# Shaping a minibinder for an Hpt domain

Our target is an Hpt domain protein from Oleidesulfovibrio alaskensis: MSCIDYPRLRNKFGNEDTVRKILTIFMSDFDERLLRMSTMYSRDSRTELYRSAHALKGVAGTIYATGLQHCAASLEQAAMTQGAAESLLQKAWENLETEARCLRHEVSLFLS

We start from this 77-residue minibinder: SRRARRLIRRARRVVRRAFRTGRRDNAFDEIREEFAKDEGDPEAAFLLRFFPFRFTSKDDLLDFLDFLERILDSIFS

A model of the two together, with the target as the first chain:
Amino acid sequence: MSCIDYPRLRNKFGNEDTVRKILTIFMSDFDERLLRMSTMYSRDSRTELYRSAHALKGVAGTIYATGLQHCAASLEQAAMTQGAAESLLQKAWENLETEARCLRHEVSLFLS
Amino acid sequence: SRRARRLIRRARRVVRRAFRTGRRDNAFDEIREEFAKDEGDPEAAFLLRFFPFRFTSKDDLLDFLDFLERILDSIFS
């Protein structure tokens, strides 16, 4: 199961070179965002974290990164729920990290 | 490109105005309308393909515009 719906992405943007340029820039932007979110998570800054997860969910949706979109949605929900157990937030964060590693690997193979 | 930078600069002004005047809920729709004024422009048409998601944070929306600018520069330069 791929991290990105490439048929939908190709259909939306029309050619392979455009898709490759979008994914190159998205991955660089995503790596930077993940670092900022890691800081928010380590500081237990739940308001900042759920806002950043919401933004990530939106951007992931525009490129049909459906796995990442799902992880971002789960993290947003966990971070905005008052009284949510730390284990729920930790699991959502770990799932995002796992998806990020898979996505980075998959996109690297696609761009090679 | 100079055109991509001009389009994104206009969009940043819309974002800042919307948050200054308390109209943040409509900020993304206002950006869409701003780009639609030049819908014959290939760069504006391209930006509209990232519609219809919403952001509620000013900084997240400005960051998204920076992301779009980098994409435009890559594709239309």

The site lies on the target's helices, and three parts of the binder meet it. From helix 3, Phe46, Arg49 and Phe50 gather around the target's Phe13. The loop that follows, including Phe53, Arg54 and Phe55, runs past the target's His54, Ala55 and Gly58. Helix 4 lays Phe64, Phe67, Ile71 and Ile75 along a mostly nonpolar stretch that includes the target's Val59, Ile25, Ile22 and Thr18, while its Arg70 pairs with the target's Asp29.

Every structure and outcome we will see is a computed prediction, with no experimental check. We compare each variant with the current lead, the best design up to that point.

## 1. Phe50Tyr/Arg54Leu

We begin with Phe50Tyr/Arg54Leu, which brings a large predicted loss. In the starting design, Phe50 rests against the target's Phe13 and Thr62, and the backbone of Arg54 hydrogen-bonds to the target's His54. The variant cannot be placed reliably on the target. An added hydroxyl may suit that contact poorly, but either replacement could be responsible.

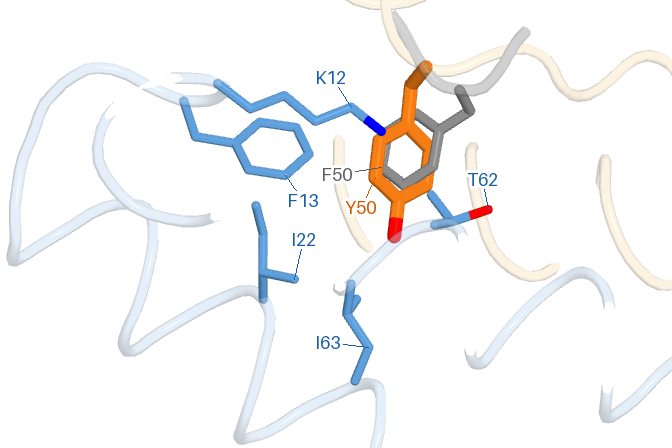
Phe50Tyr near the target's Lys12, Phe13, Ile22 and Thr62, with the old side chain in gray, the new one in orange and target residues in blue. Only one of the repeated predictions is pictured each time, with dashes for its possible hydrogen bonds; the description keeps to bonds found in a majority of the models.

## 2. Phe50Leu

On its own, Phe50Leu is expected to reduce affinity. Leucine is still hydrophobic, but it lacks the broad ring that met the target's Phe13 and Thr62. The binding arrangement is again uncertain, so we can only infer that greasiness alone is not enough here.

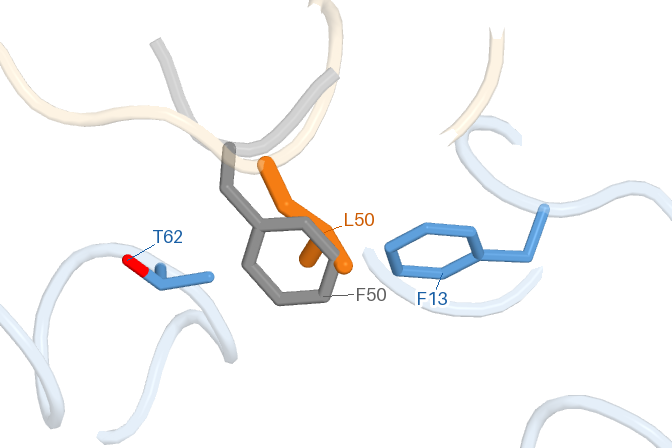
Phe50Leu beside the target's Phe13 and Thr62.

## 3. Phe55Leu

Now the same exchange in the loop: Phe55Leu comes out ahead in the prediction. Both side chains touch the target's Ala55, so a change of partner does not explain the gain. Perhaps the smaller, more flexible leucine settles more easily against that helix. We keep Leu55, and this variant becomes the current lead.

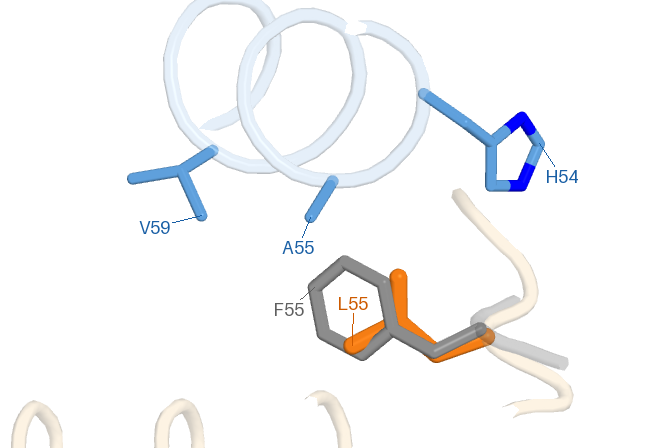
Phe55Leu with the target's His54, Ala55 and Val59.

## 4. Arg49Ile/Phe53Tyr

Arg49Ile/Phe53Tyr is expected to reduce affinity sharply. In the current lead, Arg49 hydrogen-bonds with the target's Lys12 and leans on its Phe13, while Phe53 covers the target's Gly58 and Thr62. Isoleucine cannot make arginine's side-chain hydrogen bond, and tyrosine adds a polar tip to the ring. With no dependable model of the complex, we cannot separate these effects.

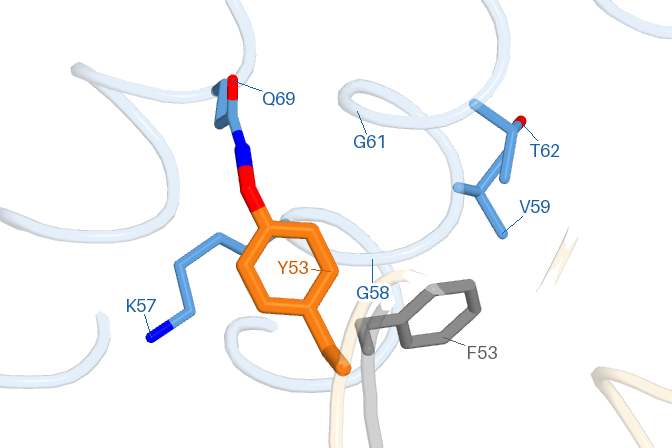
Phe53Tyr among the target's Lys57, Gly58, Val59, Gly61 and Thr62.

## 5. Arg70His

With Arg70His, the predicted loss is large. Arg70 forms a salt bridge with the target's Asp29, whereas histidine is shorter and mostly uncharged at neutral pH. Its position on the target is unresolved, but losing that charge pair is a plausible cause.

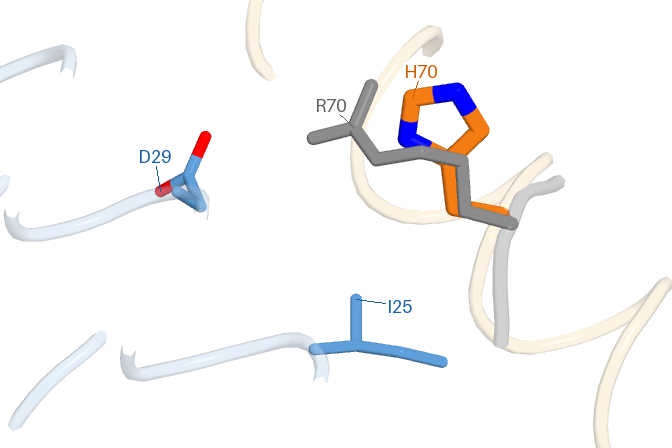
Arg70His near the target's Ile25 and Asp29.

## 6. Pro52Ala/Ile75Val

Pro52Ala/Ile75Val gives a large predicted gain. Pro52 touched the target's Thr62, while Ala52 makes no lasting contact. Val75 keeps the same target partners as isoleucine, Thr18 and Lys21. Look elsewhere, though: the binder's Phe46 now reaches the target's Ile22, and Arg70 adds a salt bridge to the target's Glu32.

Freeing the loop from proline's ring, or trimming the side chain at the end of helix 4, may let the binder seat itself better. We cannot credit either alone, and both go into the current lead.

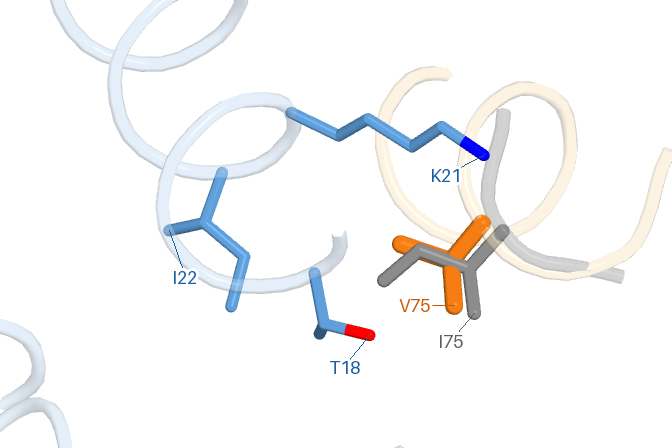
Ile75Val next to the target's Thr18, Lys21 and Ile22.

## 7. Ile8Val

Ile8Val falls behind in the prediction. This position is in the binder's helix 1, and neither residue holds a contact with the target, so the interface offers no explanation. Removing a methyl group might disturb the binder's own packing.

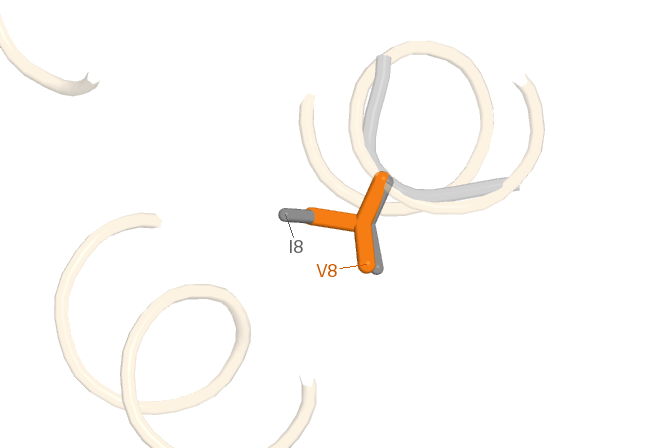
Ile8Val, with no target residue close enough to be drawn.

## 8. Leu55Phe

Restoring the original ring with Leu55Phe is expected to reduce affinity. Leucine sat on the target's Ala55, but phenylalanine moves to Gly58 and Val59. The binder's Phe53 leaves the target's Thr62 for His54 and Lys57, Arg54 loses its backbone hydrogen bond, and Phe46 lets go of the target's Ile22. The bulkier residue seems to push the loop out of its favored position.

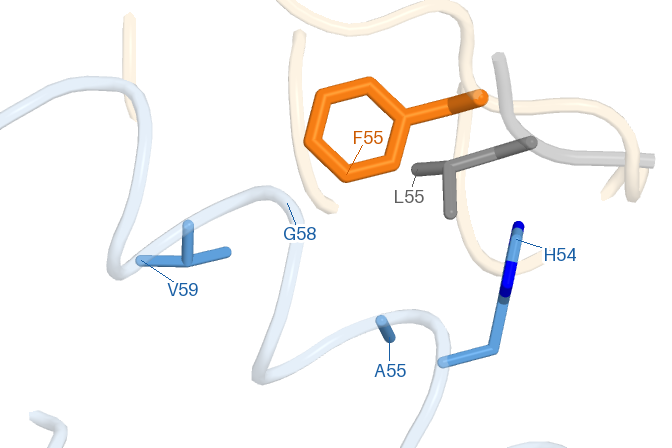
Leu55Phe with the target's His54, Ala55, Gly58 and Val59.

## 9. Ser57Val

Ser57Val leaves predicted affinity essentially unchanged. The loop serine only grazes the target's Arg51, and valine makes fuller contact with it. Meanwhile, the binder's Arg70 loses its salt bridge to the target's Glu32. The two effects may offset each other, and we keep serine.

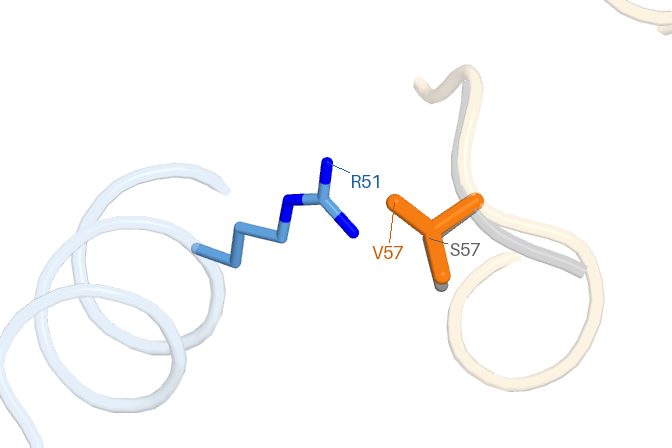
Ser57Val beside the target's Arg51.

## 10. Phe50Leu/Thr56Arg

Phe50Leu/Thr56Arg comes out far behind in the prediction. In the current lead, Phe50 spans the target's Phe13 and Ile22; leucine keeps Phe13 but trades Ile22 for Thr62. Loop position 56 stays clear of the target with either residue. The binder also gives up Phe53's contact with Thr62, Phe67's with Asp29 and Arg70's with Glu32. This fits the earlier result for Leu50, although Arg56 may contribute.

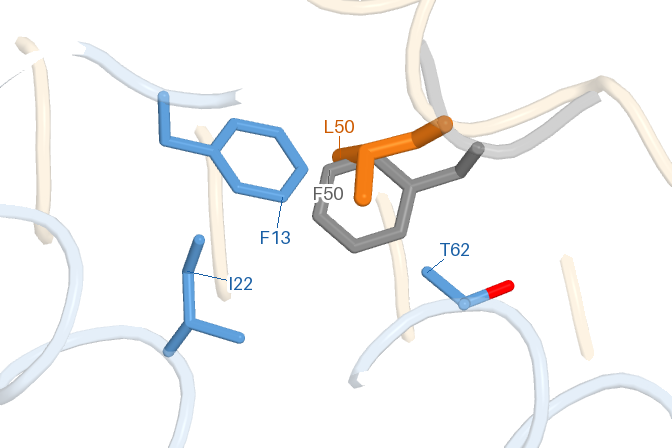
Phe50Leu facing the target's Phe13, Ile22 and Thr62.

## 11. Phe50Tyr/Leu55Phe

For Phe50Tyr/Leu55Phe we see a large predicted loss. Tyr50 keeps the target's Phe13 and Ile22 and adds Thr62, while Phe55 keeps the target's Ala55 and adds Val59. But the binder's Phe53 again slides from Thr62 toward His54 and Lys57, its Phe46 leaves Thr18, and its Arg49 leaves Phe13. Leu55Phe alone cost less, which suggests that the hydroxyl at position 50 adds a penalty. Touching more of the target need not mean fitting it better.

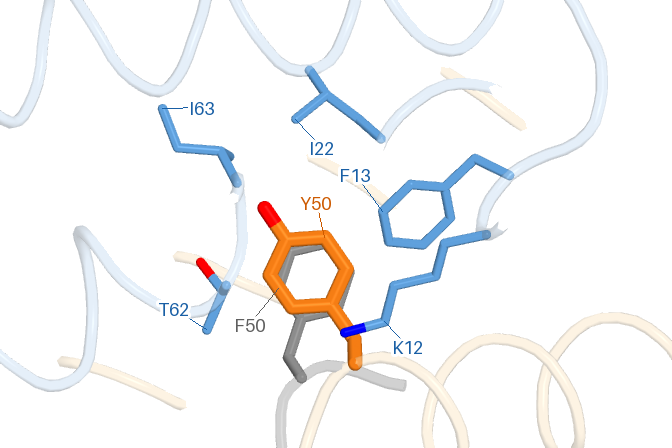
Phe50Tyr among the target's Lys12, Phe13, Ile22, Thr62 and Ile63.

## 12. Leu55Asn

Leu55Asn is expected to reduce affinity greatly. Asparagine is close to leucine in size, but it is polar, and it does not stay against the target's Ala55. The binder's Phe46, Phe53 and Phe64 also lose the target's Ile22, Thr62 and Val59, respectively. Taken with the phenylalanine results, this suggests that position 55 needs both moderate size and a nonpolar surface.

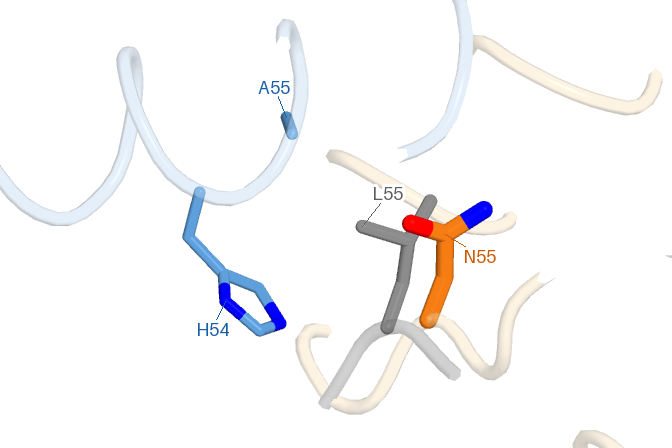
Leu55Asn near the target's His54 and Ala55.

## 13. Thr56Arg/Asp60Ala

The pair Thr56Arg/Asp60Ala yields a predicted loss. Unlike the threonine, Arg56 engages the target, through a backbone hydrogen bond to His54. In helix 4, Asp60 only brushed the target's Arg51 and Ala55, and alanine now sits against Ala55. However, the binder's Phe53 shifts from Gly58 and Thr62 to Gly61, and Phe46 loses Ile22. The new contacts apparently do not make up for those displaced.

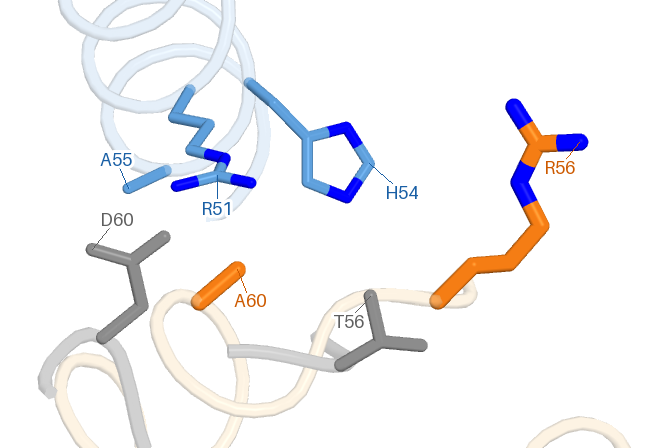
Asp60Ala and Thr56Arg with the target's Arg51, His54 and Ala55.

## 14. Phe50Ala

Removing the ring with Phe50Ala produces a large predicted loss. Alanine still touches the target's Phe13 but falls short of Ile22. The binder's Phe46, Arg49 and Leu55 also part from the target's Thr18, Phe13 and Ala55, respectively. We can infer that the ring both fills space and steadies the surrounding interface.

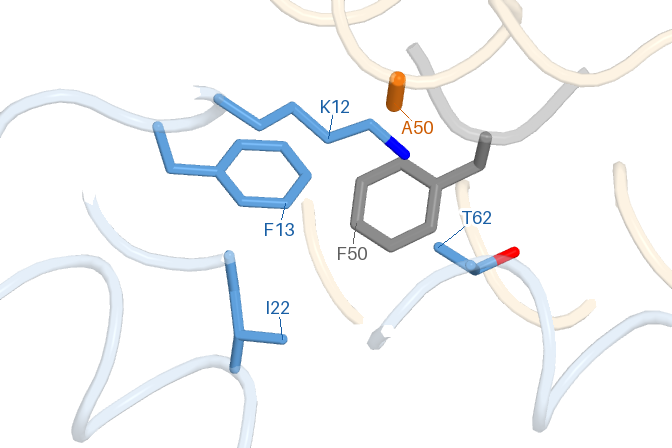
Phe50Ala with the target's Lys12, Phe13, Ile22 and Thr62.

## 15. Arg70Ile

In the prediction, Arg70Ile lands well behind the current lead. Arginine bridges to the target's Asp29 and Glu32. Isoleucine contacts the target's Ile25 instead, and the binder's neighboring Ile71 loses Ile22. A hydrophobic contact seems a poor exchange for a positive charge beside this acidic patch.

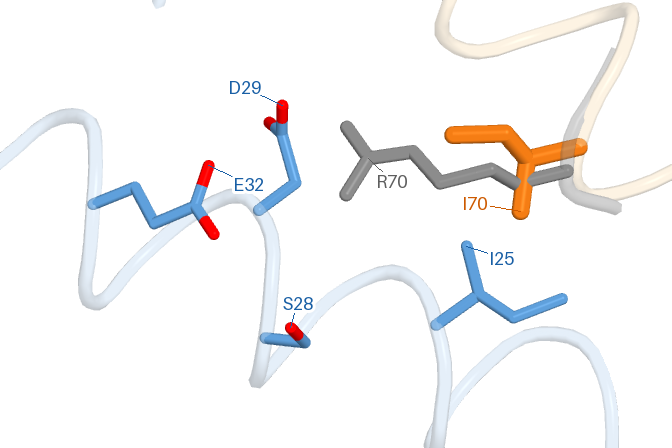
Arg70Ile near the target's Ile25, Ser28, Asp29 and Glu32.

## 16. Ala52Thr/Asp60Ala

Ala52Thr/Asp60Ala is expected to reduce affinity. Thr52 skims the target's Lys12 and Thr62, where alanine stood clear, and Ala60 again rests on the target's Ala55. The binder's Thr56 gains hydrogen bonds to His54, and its Asp63 pairs with the target's Arg33. In exchange, Arg54 loses its bond to His54, Phe46 loses Ile22, and Phe53 loses Thr62. Both variants carrying Ala60 fall behind, but neither tests it alone.

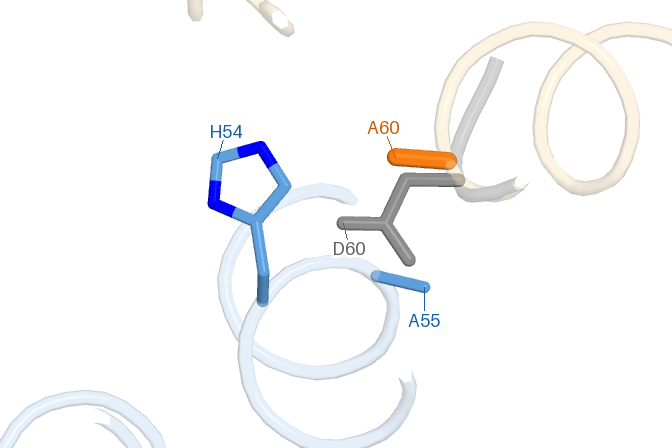
Asp60Ala near the target's His54 and Ala55, with the old binder laid onto the new pose.

## 17. Arg70Pro

A large predicted loss follows from Arg70Pro. Like isoleucine, proline touches the target's Ile25 and gives up the salt bridges to Asp29 and Glu32. The binder's Phe67 loses Ile25 and its Phe46 loses Ile22, though Phe64 picks up Thr62. Proline may also distort helix 4, but the feature it shares with histidine and isoleucine is the lack of a long, positively charged side chain.

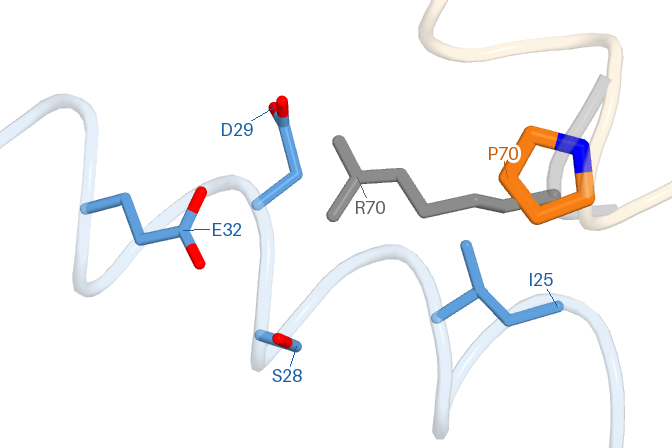
Arg70Pro with the target's Ile25, Ser28, Asp29 and Glu32.

## 18. Phe53Ile/Phe64Lys

Phe53Ile/Phe64Lys is expected to reduce affinity substantially. In the current lead, Phe53 lies across the target's Gly58, Val59 and Thr62, and Phe64 also meets Val59. Glycine has no side chain, so it leaves room for a flat ring. A branched residue may fit there poorly, and lysine brings a charge to a nonpolar spot. The variant finds no well-defined position, so we cannot apportion the loss.

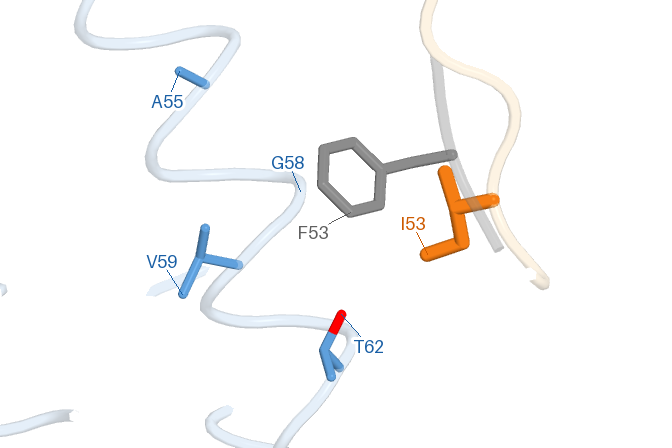
Phe53Ile over the target's Ala55, Gly58, Val59 and Thr62.

## 19. Phe46Tyr

Phe46Tyr comes out far behind in the prediction. Phenylalanine nestles among the target's Phe13, Thr18 and Ile22. Tyrosine stays on Phe13 and hydrogen-bonds to its backbone, but leaves the other two. Farther away, the binder's Phe64, Arg70 and Val75 lose Val59, Glu32 and Lys21, respectively. Satisfying the hydroxyl appears to draw the ring out of place, at a cost the new bond does not repay.

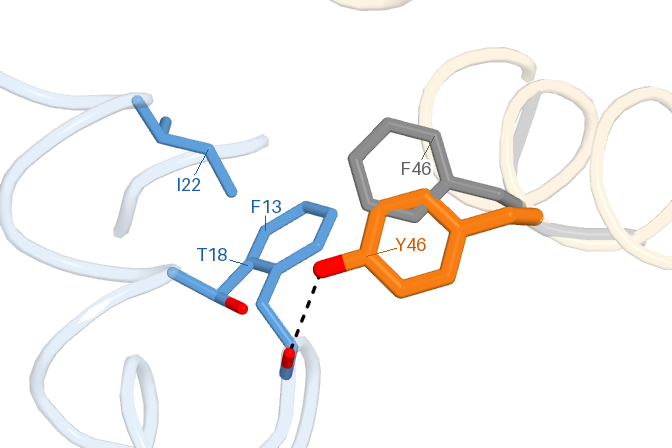
Phe46Tyr among the target's Phe13, Thr18 and Ile22.

## What this target wants from a binder

The best design overall comes from variant 6 and carries Pro52Ala/Phe55Leu/Ile75Val. It has a confidently modelled interface and a large predicted gain over the start.

Here is its sequence: SRRARRLIRRARRVVRRAFRTGRRDNAFDEIREEFAKDEGDPEAAFLLRFFAFRLTSKDDLLDFLDFLERILDSVFS

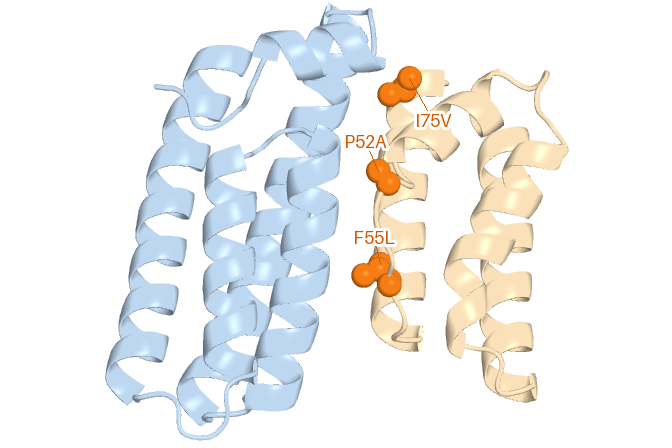
The whole final complex, with the target in pale blue, the binder in pale orange and the side chains that differ from the start as orange spheres.

The predictions favor phenylalanine at binder positions 46 and 50, against the target's Phe13 and Ile22, with Arg49 alongside bonding to the target's Lys12. In the loop, they favor a medium-sized hydrophobic residue, Leu55, on the target's Ala55. The binder's Phe53 covers the target's Gly58, Val59 and Thr62, and its Arg54 offers a backbone hydrogen bond to His54. Arg49, Phe53, Arg54 and Phe64 were replaced only in pairs, so their individual importance is less certain.

Along helix 4, the favored design presents the nonpolar Phe64, Phe67, Ile71 and Val75, and it keeps the long, positive Arg70 for the target's Asp29 and Glu32. The smaller Ala52 and Val75 are favored as a pair.

The predictions argue against adding hydroxyls to the helix 3 rings, shrinking Phe50, making position 55 bulky or polar, and removing the charge at position 70. They also discourage gaining new loop contacts at the expense of the nonpolar ones already in place.